# Side-chain substitutions in a minibinder

The target is a dinitrogenase iron-molybdenum cofactor biosynthesis domain-containing protein.

Target sequence: MICMKVCIPTRDNNGMEGAVEQHFGKALTYTILDTNSGEIFVVPNTSEHMGGVELPPELLRKYGVEIMLCAGLGYRAVKMFESYGIDVFVGAGGTVQDAVEAWKANQLHSASAENTCAEHDHHNHHH

Starting binder: EDFFDRAAREHGFSEDERSRFARFYRRFLRRARREGLSPEQIERLKEDFVEYMLSFREMRRRRQQ

All structures, and all verdicts on how a substitution affects binding, are computed rather than measured.

## Candidate 1

Problem: With the starting binder as the reference, what does R31H+D48Y do?

Solution: It is less likely to bind, by the model. Helices 2 and 3 each trade a charged side chain for a ring. Neither design can be placed reliably on the target, so contacts offer no explanation.

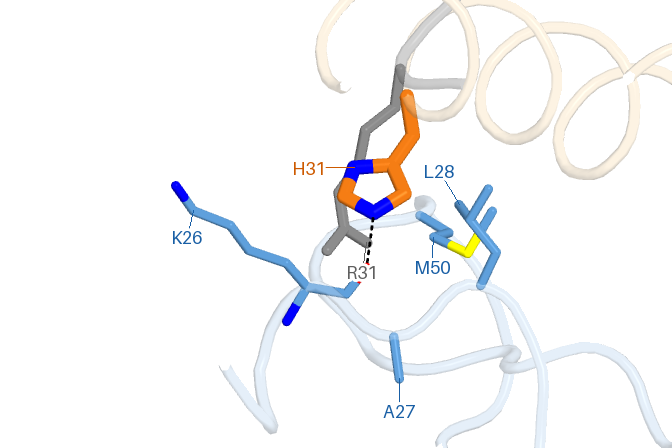
R31H near target K26, A27 and L28, with the old side chain gray, the new one orange and target residues blue. Here and below, any dashes link polar atoms that lie close in one sampled model; some don't hold up in repeat predictions, and the text doesn't count them.

## Candidate 2

Problem: How does F24N+F28E, in helix 2, fare?

Solution: A weaker binder is expected. Making two phenylalanines polar may remove useful hydrophobic surface, though the binding geometry remains uncertain.

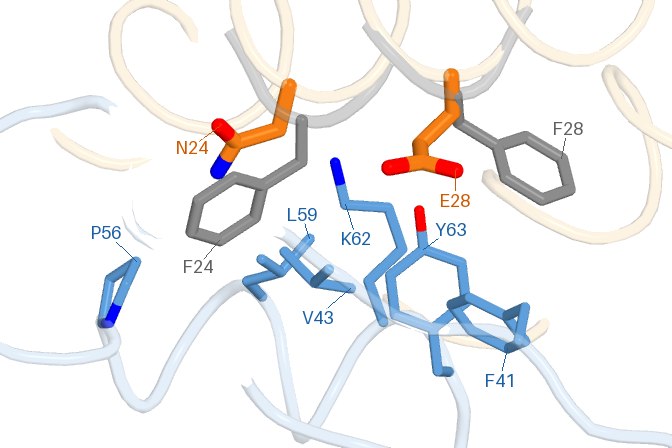
F24N+F28E, with target F41, V43, L59 and Y63.

## Candidate 3

Problem: What follows from E35R+S55A?

Solution: The model finds binding more likely, and this becomes the reference. In helix 2, binder R35 forms a salt bridge with target E21 and a hydrogen bond to the target's K26 backbone, despite the target's positive R11 nearby. In helix 3, binder A55 rests against target Y63. Either the charge reversal or the nonpolar contact could be responsible.

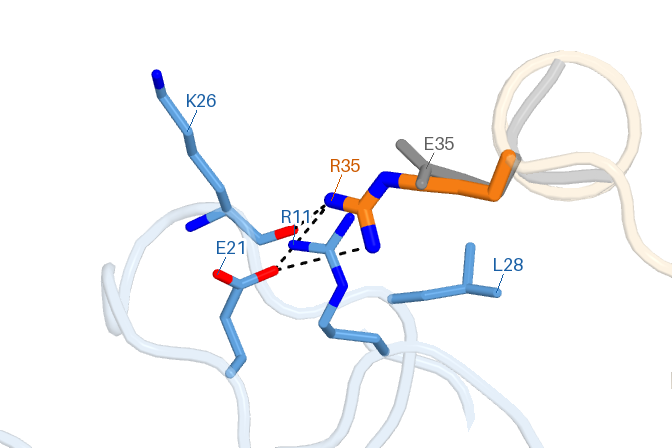
E35R among target R11, E21 and K26.

## Candidate 4

Problem: R23H+R31H replaces two arginines in helix 2. What happens?

Solution: Binding becomes far less likely, by the model. Binder R23 has no lasting partner, but R31 lies against target L28 and hydrogen-bonds to the backbone of target K26, A27 and N45. The shorter histidine probably cannot span those sites.

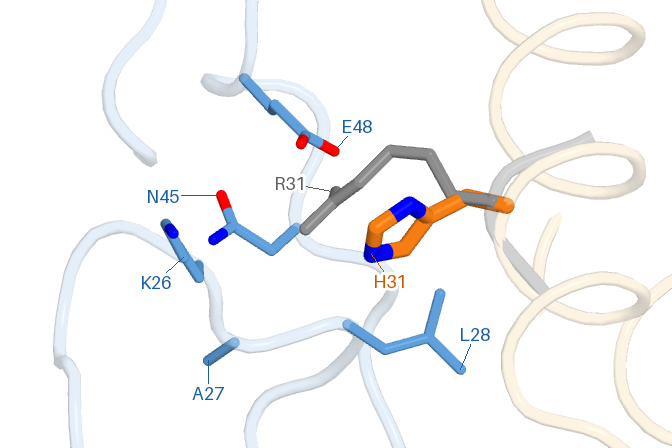
R31H beside target K26, A27, L28 and N45.

## Candidate 5

Problem: How does F28D+D48I compare with the reference?

Solution: It is expected to be a much weaker binder, with no dependable placement. Binder F28 nestles against target L28, T29 and P44, whereas binder D48 only grazes target N13, V42 and P44. Putting a charge on the largely nonpolar patch beneath the phenylalanine seems the likelier cost.

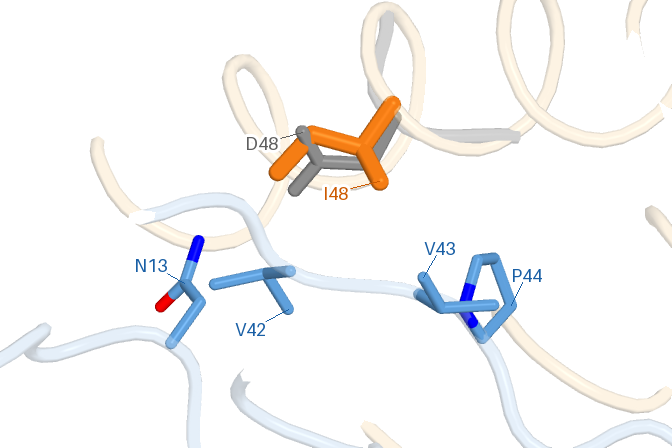
D48I near target N13, V42 and P44.

## Candidate 6

Problem: What is the effect of R27H+R62I?

Solution: The model rates it far less likely to bind. Binder R27, in helix 2, makes a salt bridge with target E48 that a mostly neutral histidine would struggle to keep. That loss may outweigh any relief of repulsion between binder R62 and target K62.

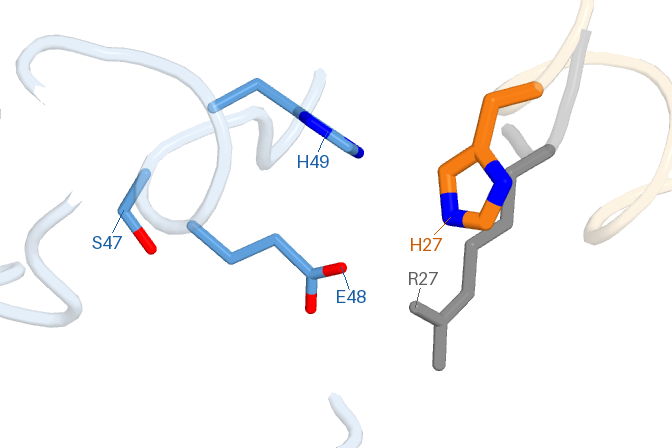
R27H beside target S47, E48 and H49.

## Candidate 7

Problem: A32I+L45I keeps both positions hydrophobic. What results?

Solution: A much weaker binder is predicted. In the reference, binder A32 meets target L28 and binder L45 meets target N13. Isoleucine adds bulk at the first site and branches nearer the backbone at the second, either of which could spoil a close fit.

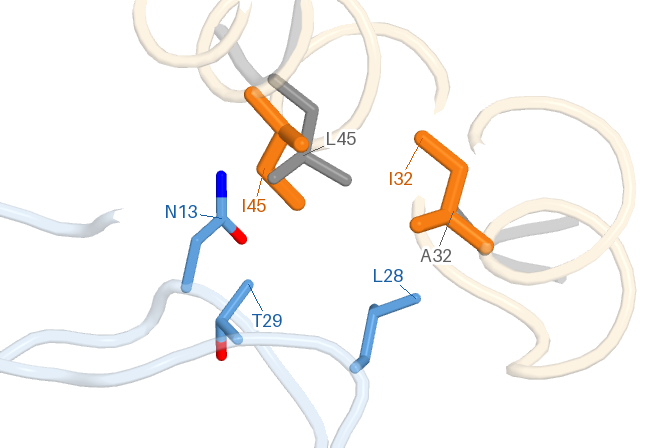
A32I+L45I, with target N13, L28 and T29.

## Candidate 8

Problem: What comes of changing the rings in helix 2 with F24H+F28W?

Solution: This candidate is far less likely to bind, by the model. Binder F24 contacts target T46, E48 and V53, while F28 covers target L28, T29 and P44. Histidine may be too polar or tryptophan too large; their effects cannot be separated.

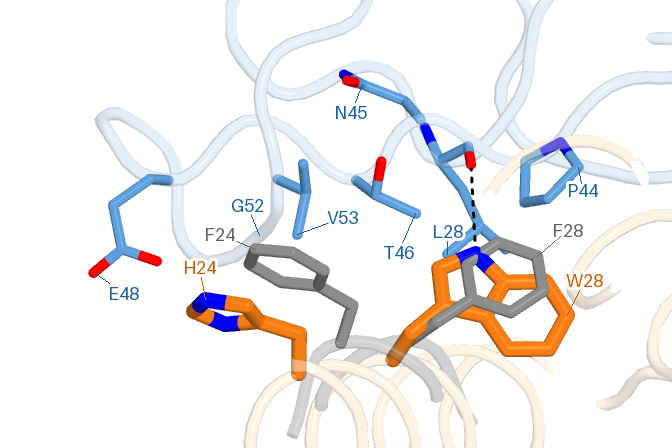
F24H+F28W near target L28, P44, T46 and V53.

## Candidate 9

Problem: How does Y52F+F56Y, in helix 3, perform?

Solution: Predicted binding is about the same, and the reference stays. Binder position 52 loses contact with target L55 and T46, including a hydrogen bond to T46, but keeps target P44 and L59. Binder position 56 leaves target P56 and just brushes L59, while binder M59 shifts from target L59 to K62. The ring at 52 may matter more than its hydroxyl.

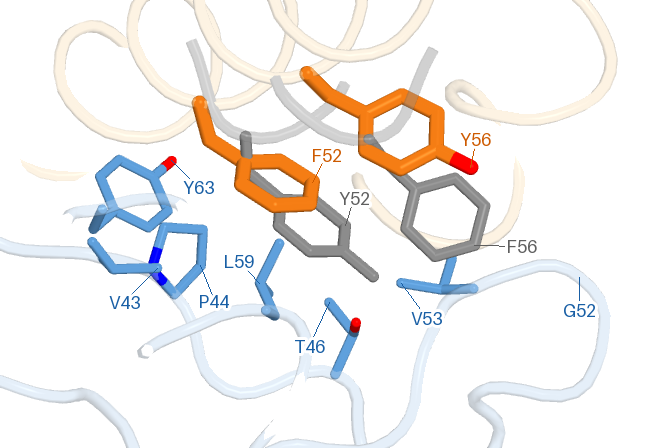
Y52F+F56Y, with target P44, T46 and L59.

## Candidate 10

Problem: What does R35D+L37H do to the design?

Solution: It is expected to bind far more weakly. Aspartate at binder position 35 would bring a like charge toward target E21, the arginine's salt-bridge partner. Histidine may also be a poor replacement for binder L37, a loop residue leaning on target D12 and L28.

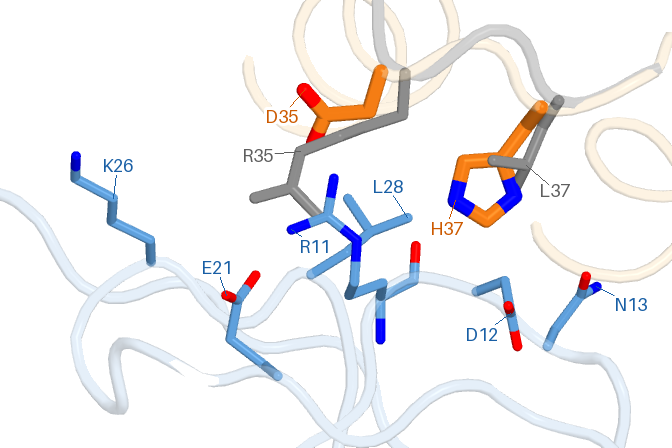
R35D+L37H near target D12, E21 and L28.

## Candidate 11

Problem: Where does R31T+F56M stand against the reference?

Solution: It is expected to be a stronger binder and becomes the reference. Binder T31 gives up arginine's hydrogen bonds to the target backbone yet still touches target L28. Binder M56 meets target L59, whereas phenylalanine meets P56. The flexible methionine may fit better, although neither substitution is isolated. Those hydrogen bonds appear dispensable, so histidine's poor showing at 31 may instead reflect its shape or the accompanying substitutions.

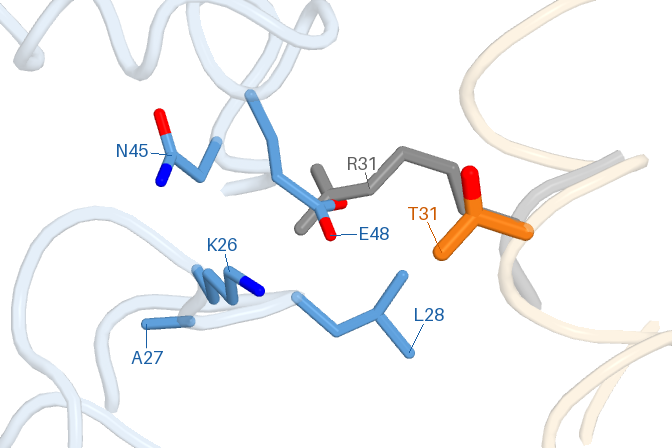
R31T beside target K26, A27, L28 and N45.

## Candidate 12

Problem: F24W+L45F enlarges two side chains. With what result?

Solution: The modelled likelihood of binding falls sharply. Binder F24 sits against target T46 and binder L45 against target N13. These target loops may leave too little room for larger residues.

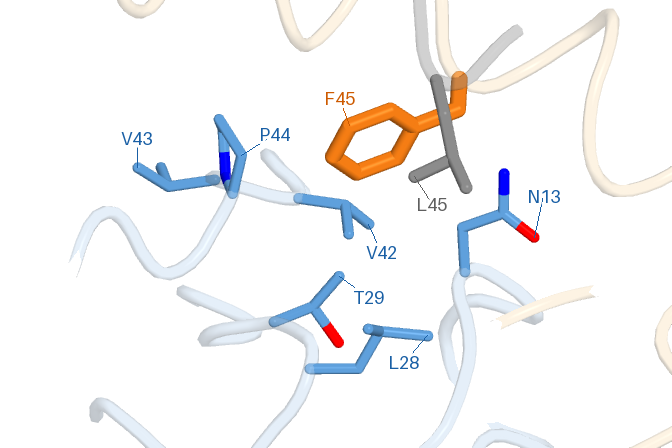
L45F near target N13, L28 and T29.

## Candidate 13

Problem: What happens with A55F+R63E, in helix 3?

Solution: A far stronger binder is expected, and it becomes the reference. Binder F55 keeps alanine's contact with target Y63 and also reaches K62. Binder E63 forms a salt bridge with that lysine, whereas arginine has no steady partner. Broader packing and complementary charge plausibly both contribute. Elsewhere, binder F24 gains target P44 and M50, while binder M56 and M59 lose target L59.

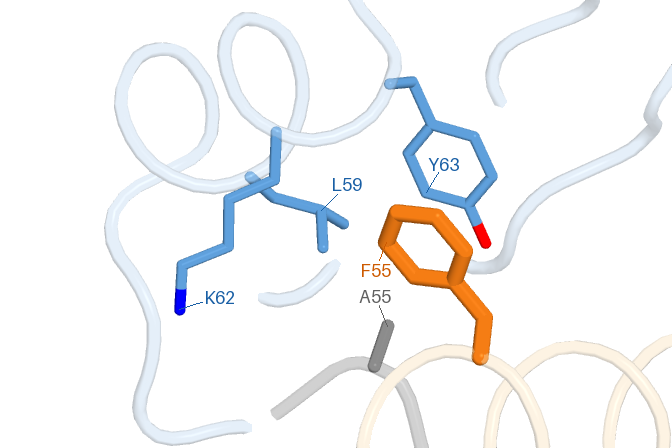
A55F beside target L59, K62 and Y63.

## Candidate 14

Problem: How does the model judge D48M+F55L?

Solution: It finds the candidate less likely to bind. Binder M48 extends beyond target V42 to N13, T29, V43 and P44, but binder L55 loses target K62, keeping only Y63. Binder F28 also parts from target T29, and binder A32 from target L28. The added contacts apparently do not offset these losses.

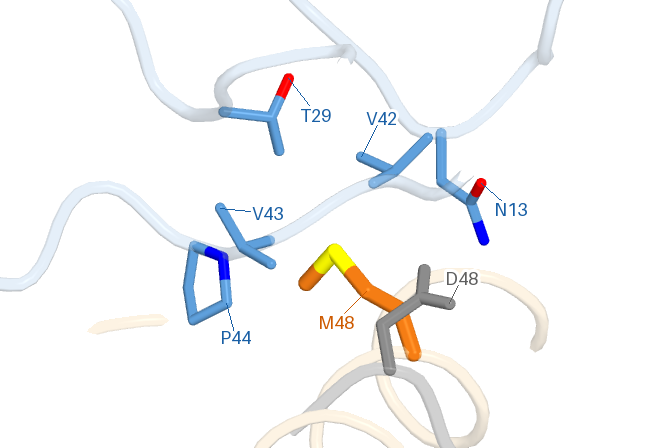
D48M among target N13, T29, V42 and P44.

## Candidate 15

Problem: What does L37Y+D48W bring?

Solution: Predicted binding is much weaker, and the placement becomes uncertain. Large rings may crowd the sites where binder L37 meets target D12 and L28 and binder D48 meets target V42.

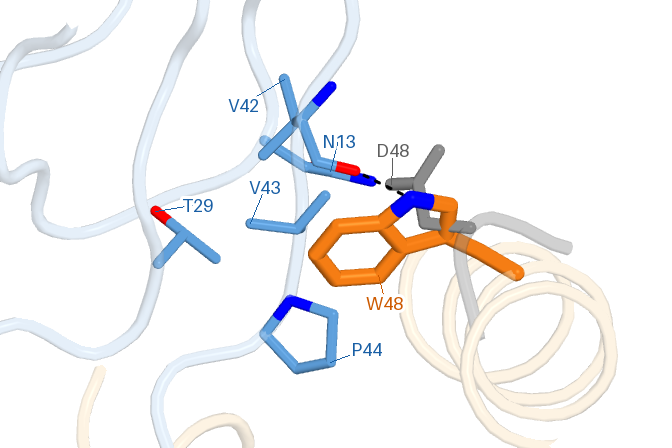
D48W near target N13, V42 and P44.

## Candidate 16

Problem: What is the outcome of F55L+M59Q?

Solution: It is far less likely to bind, by the model. Leucine at binder position 55 again touches target Y63 but not K62. Binder Q59 keeps methionine's contact with K62, though its polar amide may suit the lysine's hydrocarbon stem less well. Binder F24 also trades target P44 for V53.

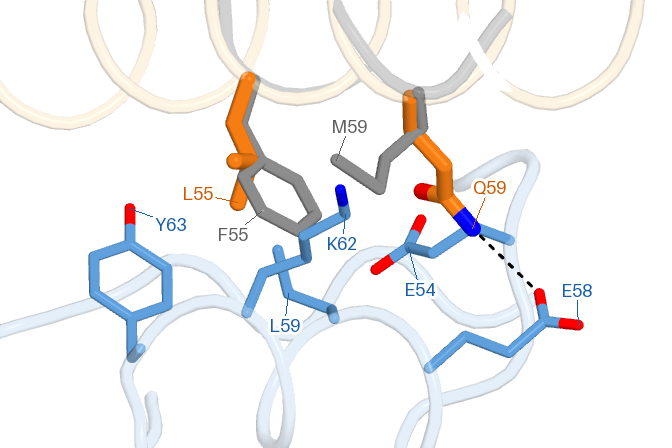
F55L+M59Q beside target L59, K62 and Y63.

## What the target wants

Candidate 13 is the best overall. It carries E35R+S55A, then R31T+F56M, then A55F+R63E, and is expected to be a far stronger binder than the start.

Final binder: EDFFDRAAREHGFSEDERSRFARFYRRFLRTARRRGLSPEQIERLKEDFVEYMLFMREMRRREQQ

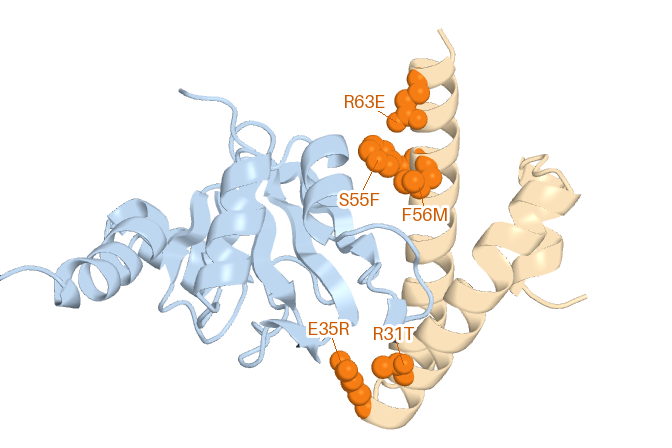
The final complex, with the target pale blue, the binder pale orange and side chains that differ from the start as orange spheres.

The predictions favor an aromatic core: binder F24, F28, F49 and Y52 surround target P44 and together reach L28, T46, M50 and L59. Compact binder T31 and A32, along with L37, suit target L28, while binder Q41, R44 and L45 meet the target's N13–N14 loop.

At the edges, they favor arginine at binder position 35, hydrogen-bonded to the target's K26 backbone, and binder F55, M59 and acidic E63 around target K62, with the phenylalanine also covering target Y63.

They disfavor polar residues or tryptophan at binder positions 24 and 28, an acid at 35, added bulk or altered branching at 32, 37, 45 and 48, and leucine in place of F55. Because the substitutions come in pairs, each single-position preference remains an inference.